User: The target is a STAS domain-containing protein from Cellulomonas, and the binder is a nanobody, each numbered sequentially along its chain.

Target: MPRPRTPAPRPDQHLPAAPTTWSSSAGSVILRPGDRPRLEAAGEVDAALVDPAVIAAVAAASPLGADVDLSRVTFLDARGLRLVLTALDGPGDGGRVLGVVPPAVRTVADAVEVPLTTAAAPAER

Starting design: EVQLVESGGGLVQTGDSLRLSCAASGSNVRGSSMAWFRQAPGKQRELVARVLYDGWTDYADFAKVRFTISRDTAKQTVYLQMSSLRPEDTAVYYCAVFNNNPRYWGQGTQVTVSS

Computed backbone of the complex, before any changes:
Amino acid sequence: MPRPRTPAPRPDQHLPAAPTTWSSSAGSVILRPGDRPRLEAAGEVDAALVDPAVIAAVAAASPLGADVDLSRVTFLDARGLRLVLTALDGPGDGGRVLGVVPPAVRTVADAVEVPLTTAAAPAER
Amino acid sequence: EVQLVESGGGLVQTGDSLRLSCAASGSNVRGSSMAWFRQAPGKQRELVARVLYDGWTDYADFAKVRFTISRDTAKQTVYLQMSSLRPEDTAVYYCAVFNNNPRYWGQGTQVTVSS
Repeated sequence: MPRPRTPAPRPDQHLPAAPTTWSSSAGSVILRPGDRPRLEAAGEVDAALVDPAVIAAVAAASPLGADVDLSRVTFLDARGLRLVLTALDGPGDGGRVLGVVPPAVRTVADAVEVPLTTAAAPAER
Repeated sequence: EVQLVESGGGLVQTGDSLRLSCAASGSNVRGSSMAWFRQAPGKQRELVARVLYDGWTDYADFAKVRFTISRDTAKQTVYLQMSSLRPEDTAVYYCAVFNNNPRYWGQGTQVTVSS
């Protein structure tokens, strides 16, 4: 009868940091920490959700930039776009836009000429 | 594609002011963020200041009081006004434009602050 193995806790074992979530009645933003942080947005991402403290917290938590998933966003205003750009921007290569950019986001970004396109996979040769 | 040309660096004395300029050519950068980074010898490149498409600005702690970033959208140019310069501000200053990966970088301009 095999016995389950429970490893002893190690002094240097690290738990992953928990995600941070900001929500309104209509939308949410989740920042997932890690070597490549990820910002995931859904619903309406606007001034009701995104205040300056949210932007500052994302900047502080993603100093090298974060990847951003906007695929579930249904509405974005100027404050929401500021959050997205703050998350993407970093000292090295920065973050990438993951997945599909929804029409609601694309319309706003195009109107102010912000280039939000998904990172393409390298072309196969 | 975007080319960035920095200018305005040089050798100055402690307490002096200096204004850096960075002009973007090629593609329109109206919607992109523009930023200044710096790299001192033996150190990692660090953000100094950035400005978003809508004029929102963000500064590193060391820069908040002494430096001002601004942009002239019509000229596709970003500026860094540096005041009360100190020897620890000695670095190569790089202009950057974030255009949804990859970021474009200038060649850098040297700022040297003597005591």

How does this design sit on the target?

Advisor: Every structure here, like every gain, loss or tie, is estimated by computation rather than measured. The binder's CDR2 lies against the target helix carrying L81, R82 and L85, while CDR1 meets target E113. CDR3 reaches two target loop segments, D89 to G92 and P115 to T117, and framework residues F37 and W105 rest against target P91.

User: What does W56D in CDR2 do?

Advisor: The design ranks far worse than the start. Binder W56 lays its indole ring against target R82, whereas the aspartate variant has no reliable predicted placement. An acid could in principle pair with arginine, but it apparently cannot replace the broad ring here.

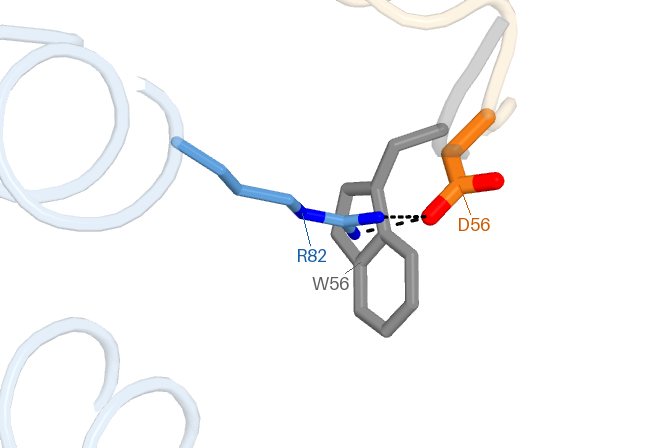
Binder mutation W56D, with the old side chain in gray, the new one in orange and target R82 in blue. Each close-up shows one of several predicted models, with close polar atoms joined by dashes; the text follows the consensus of the predictions, so the two can differ.

User: What about L52S, in the same loop?

Advisor: Predicted affinity is much lower. Binder L52 nestles against target R82 and L85, and with serine there the binding mode becomes uncertain. A small polar side chain probably leaves this part of the helix poorly covered.

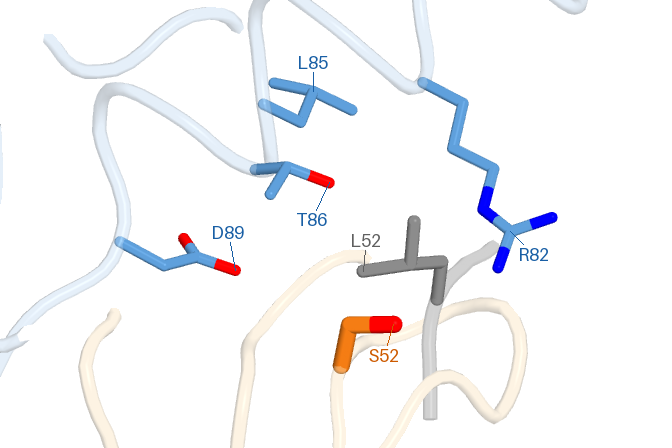
L52S beside target R82, L85, T86 and D89.

User: How does N99L in CDR3 fare?

Advisor: It ranks about the same, so the starting design remains the current lead. Binder N99 rests against target P115, while leucine only grazes it. The added hydrophobicity seems to find little to work with.

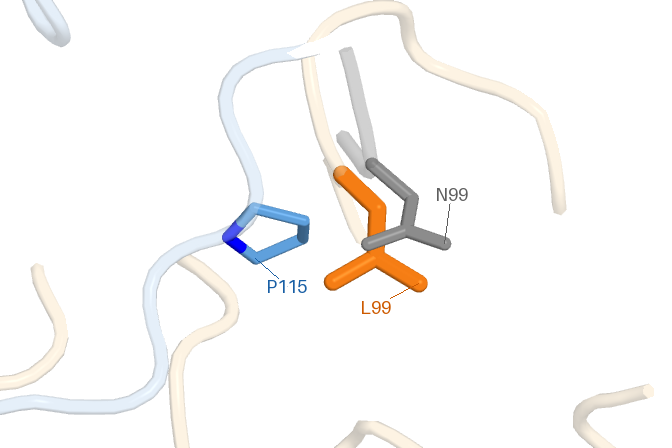
N99L next to target P115.

User: And N28K in CDR1?

Advisor: Predicted affinity is essentially unchanged, and the mutation is not kept. Binder N28 only brushes target E113, and lysine makes no lasting target contact despite its complementary charge. Binder N100 also loses its hydrogen bond to the backbone of target P115, with no evident net cost.

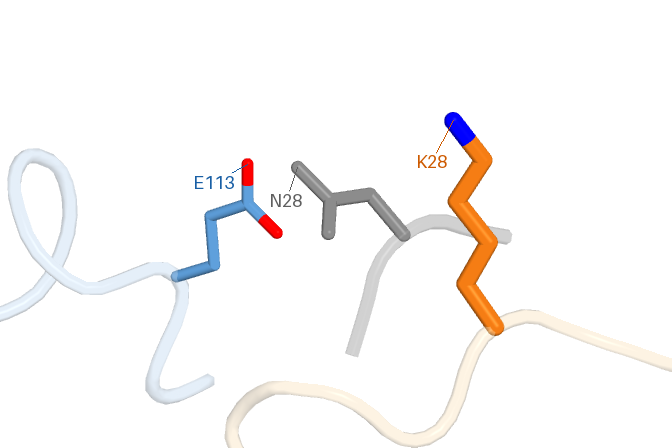
N28K shown with target E113.

User: What happens with S33R, also in CDR1?

Advisor: The modelled interface deteriorates sharply. Binder S33 lightly touches target D89, so arginine might seem to offer a salt bridge, yet the variant cannot be placed with confidence. There may be too little room for such a long side chain.

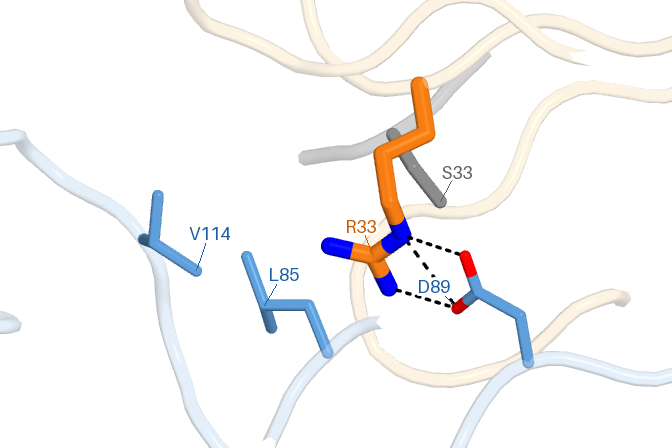
S33R among target L85, D89 and V114.

User: How does D54K in CDR2 compare?

Advisor: It ranks far below the current lead. Binder D54 forms a salt bridge with target R82, and the lysine design yields no dependable complex. Reversing the charge likely turns an attraction into a repulsion.

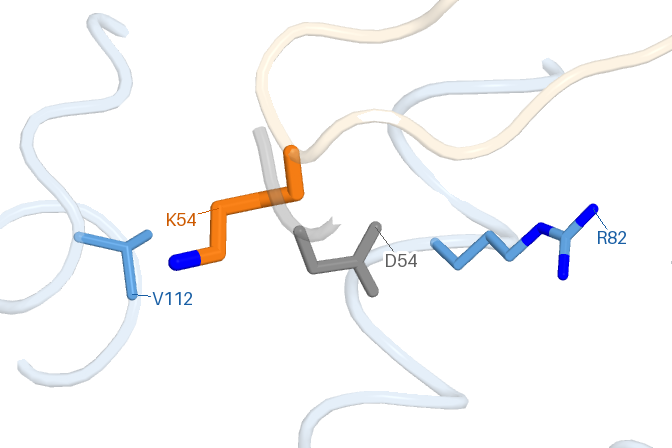
D54K with target R82 and V112.

User: What is the effect of G31R in CDR1?

Advisor: Predicted affinity is far lower. Binder G31 makes a backbone-to-backbone hydrogen bond with target E113, and no clear docking emerges with arginine. Glycine, having no side chain, may permit a close approach or a loop shape that arginine cannot.

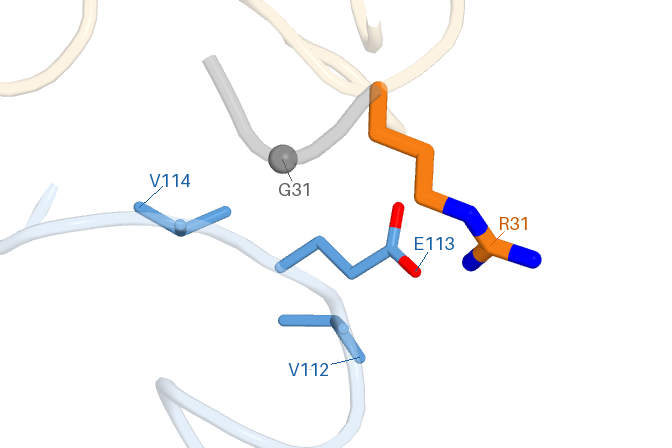
G31R alongside target V112, E113 and V114.

User: And Y53V in CDR2?

Advisor: This design ranks much worse. The ring of binder Y53 covers a hydrophobic patch made of target L81, L85, V112 and V114. With valine, the nanobody's position is unresolved. Valine is nonpolar, but probably too short to span that patch.

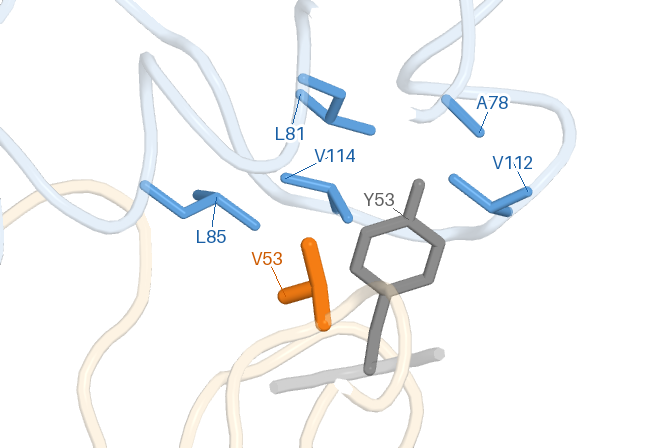
Y53V laid onto the earlier design's pose, with target A78, L81, L85, V112 and V114.

User: What does R103K in CDR3 give?

Advisor: The modelled interface improves, and this design becomes the current lead. Binder R103 forms a salt bridge with target D89, lies against G90 and hydrogen-bonds to the backbone of G90 and G92. Lysine gives up the salt bridge, keeps the rest and adds a hydrogen bond to the backbone of target G94. Binder F98 also gains contact with target G90. The compact ammonium group may fit among this loop's carbonyls better than arginine's flat guanidinium does.

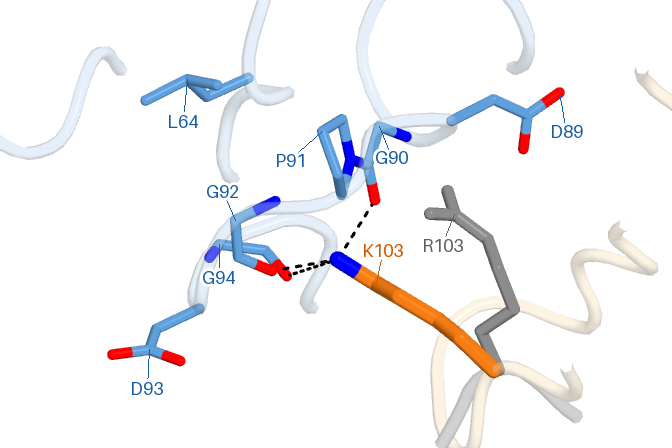
R103K with target L64 and the loop from D89 to G94.

User: With K103 in place, what does D54L in CDR2 do?

Advisor: Predicted affinity is much lower than for the current lead. Leucine cannot form the salt bridge from binder D54 to target R82, and the model finds no trustworthy arrangement. Since both a neutral and a positive replacement fare badly, losing the acid is a plausible common cause.

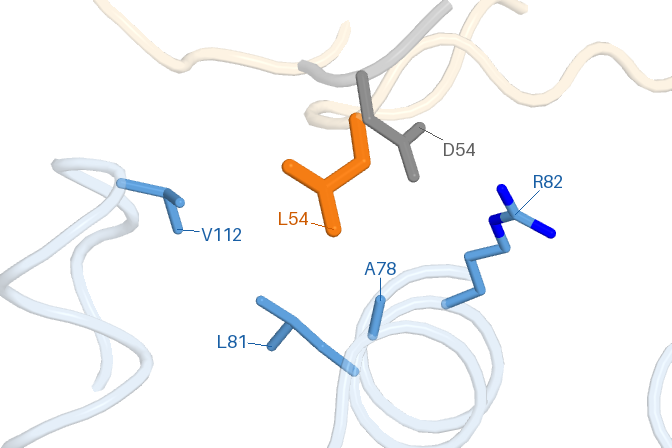
D54L superimposed on the earlier design's pose, with target A78, L81, R82 and V112.

User: How about K103G in CDR3?

Advisor: The modelled interface deteriorates severely. Binder K103 hydrogen-bonds to the backbone of target G90, G92 and G94, and the glycine variant has no well-defined binding mode. Glycine has nothing to reach into that loop with, and it may also make CDR3 more flexible.

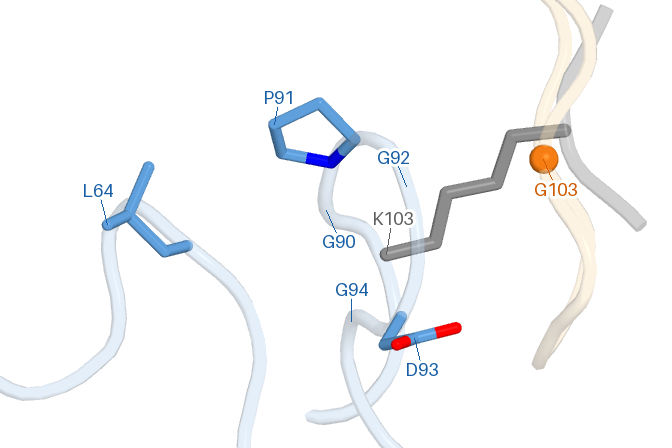
K103G with target L64 and residues G90 to G94.

User: What comes of S33A in CDR1?

Advisor: It ranks far worse. In the current lead, binder S33 hydrogen-bonds to target D89. Alanine removes only the hydroxyl, yet the predicted complex becomes unreliable. Taken with S33R, this suggests that the position needs both small size and a hydrogen-bond donor.

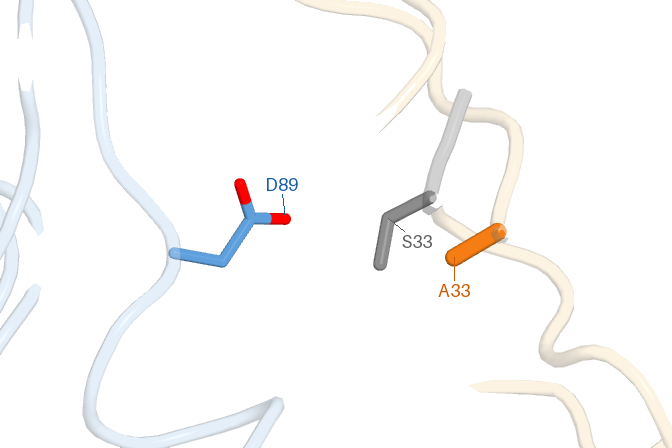
S33A next to target D89.

User: And L52E in CDR2?

Advisor: Predicted affinity drops steeply. Binder L52 sits against target R82 and L85, while the glutamate design cannot be docked convincingly. Any attraction to the arginine is probably outweighed by the cost of burying a charge beside the target's leucine.

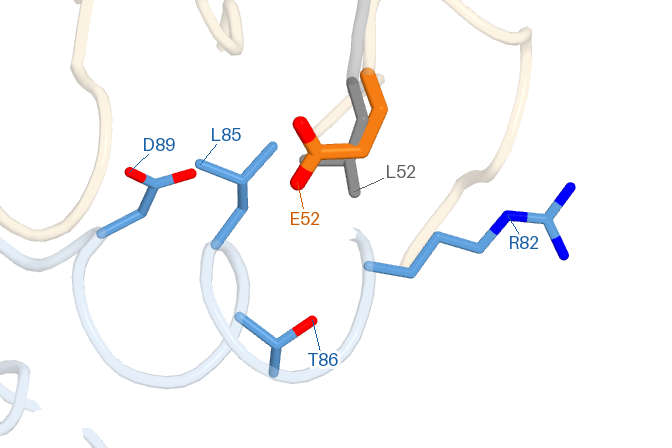
L52E overlaid on the earlier design's pose, with target R82, L85, T86 and D89.

User: How does N99Q in CDR3 turn out?

Advisor: The design ranks better, so Q99 joins K103 in the current lead. Both asparagine and glutamine lie against target P115, and the contacts do not explain the gain. Glutamine keeps the amide that leucine lacks and adds reach, which might allow a more comfortable fit.

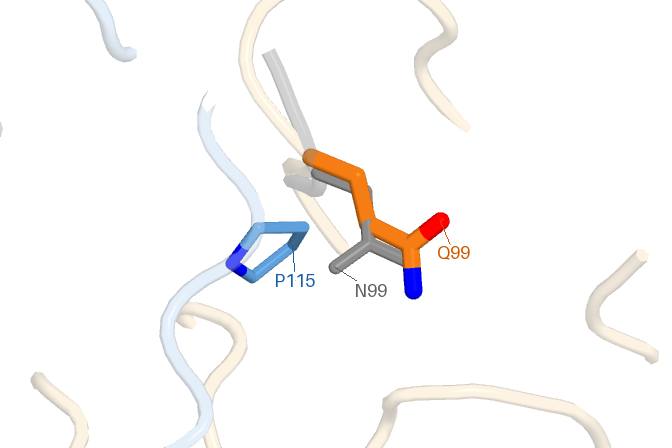
N99Q beside target P115.

User: What about Y53F in CDR2?

Advisor: Predicted affinity is higher, and the mutation is carried into the current lead. Phenylalanine keeps tyrosine's contacts with target L81, L85, V112 and V114, and also meets A78. Dropping the hydroxyl plausibly lets the ring settle into this nonpolar patch without burying a polar group, while preserving the bulk that valine lacks.

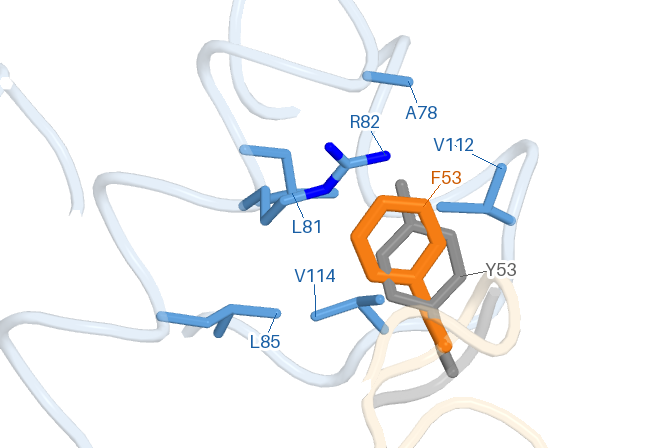
Y53F amid target A78, L81, R82, L85, V112 and V114.

User: What does S32N in CDR1 do?

Advisor: The modelled interface deteriorates greatly. Binder S32 only skims target E113 and P115, whereas asparagine makes fuller contact with P115. Elsewhere, binder N28 and N100 gain hydrogen bonds to target E113 and T117 respectively, and binder N101 meets target D93. However, binder R50 loses its hydrogen bond to the backbone of target T86, and binder K103 loses those to target G90 and G92. The nanobody seems to shift, trading valuable contacts for less useful ones.

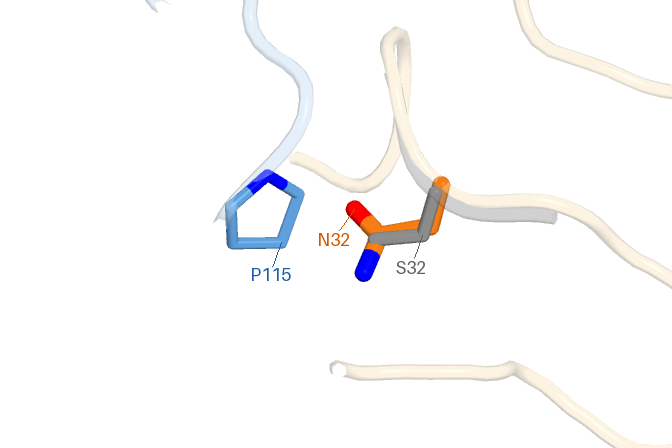
S32N shown with target P115.

User: And F98L in CDR3?

Advisor: It ranks much worse. In the current lead, binder F98 lies against target D89 and G90, but leucine reaches only D89. Hydrogen bonds to the target backbone also disappear, from binder R50 to T86 and from binder K103 to G94. The ring may help hold these neighbouring contacts in position.

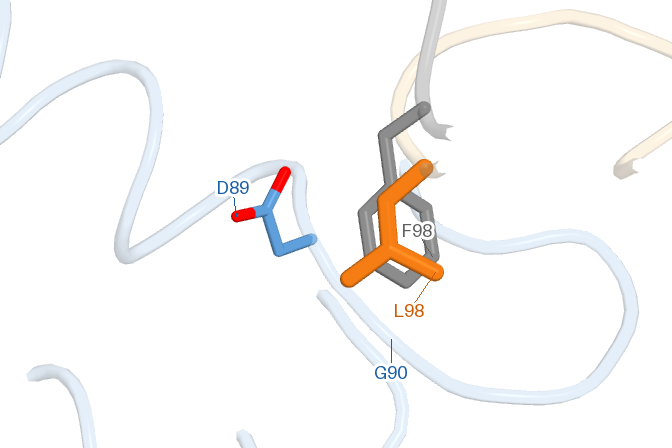
F98L beside target D89 and G90.

User: How does L52D in CDR2 fare?

Advisor: Predicted affinity is far lower. Leucine's contact with target R82 and L85 gives way to an uncertain binding mode. Serine, glutamate and aspartate all do badly here, which points to a need for nonpolar bulk.

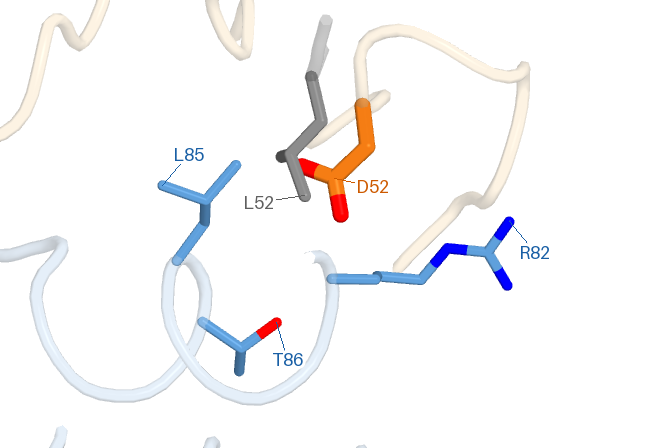
L52D with target R82, L85 and T86.

User: What is the result of F53R in the same loop?

Advisor: The modelled interface deteriorates drastically. Binder F53 covers target A78, L81, L85, V112 and V114, and the arginine variant finds no credible placement. Arginine is large, but its charge is presumably unwelcome among these hydrophobic side chains.

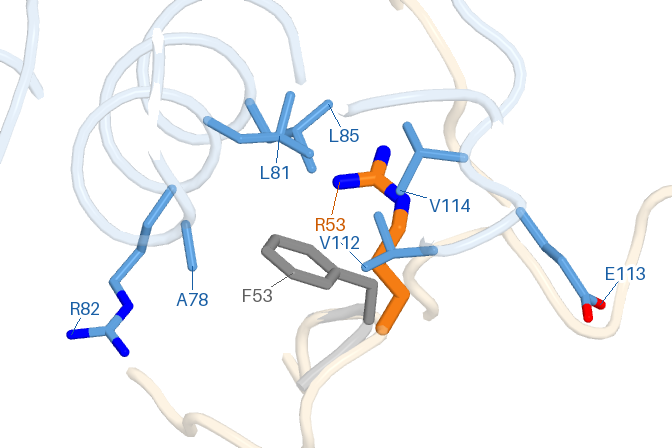
F53R laid onto the earlier design's pose, with target A78, L81, R82, L85 and V112 to V114.

User: Which design is best overall?

Advisor: The one carrying Y53F, N99Q and R103K. It ranks far better than the start, and its interface is predicted with confidence.

Final design: EVQLVESGGGLVQTGDSLRLSCAASGSNVRGSSMAWFRQAPGKQRELVARVLFDGWTDYADFAKVRFTISRDTAKQTVYLQMSSLRPEDTAVYYCAVFQNNPKYWGQGTQVTVSS

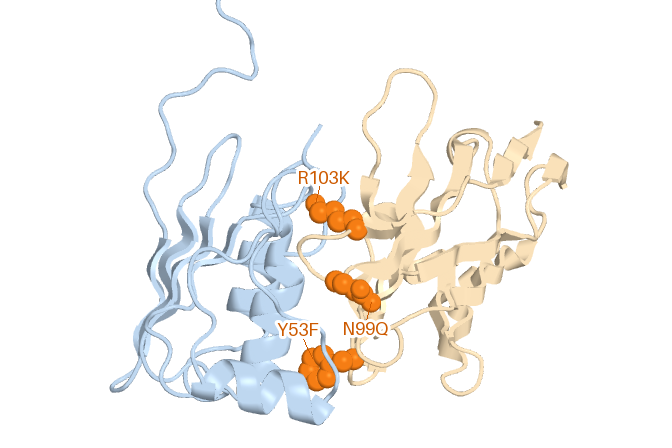
The whole final complex, with the target in pale blue, the binder in pale orange and the side chains that differ from the start as orange spheres.

User: What does this target want from a binder?

Advisor: The predictions favor a hydrophobic centre in CDR2. Binder position 53 does best with phenylalanine over target A78, L81, L85, V112 and V114, and position 52 with leucine against target R82 and L85. Beside them, target R82 is best served by an acid at binder position 54 and a broad aromatic ring at 56.

Along the target loop from D89 to G94, the predictions favor lysine at binder position 103 for hydrogen bonds to the backbone, serine at 33 for its bond to target D89, and phenylalanine at 98. Glutamine is the best residue tried at binder position 99, beside target P115, and position 28 tolerates lysine. Binder R30, F37, R50, N100 and W105 also contact the target, but their preferences are untested.

The changes to avoid, on these predictions, are polar or charged residues at binder position 52, a short or charged side chain at 53, larger residues at 31 to 33, and loss of the hydroxyl at 33, the acid at 54, the rings at 56 and 98 or the side chain at 103. An opposite charge nearby on the target is not enough reason to add a charged residue, because the modelled interface appears to depend on shape and fit as well.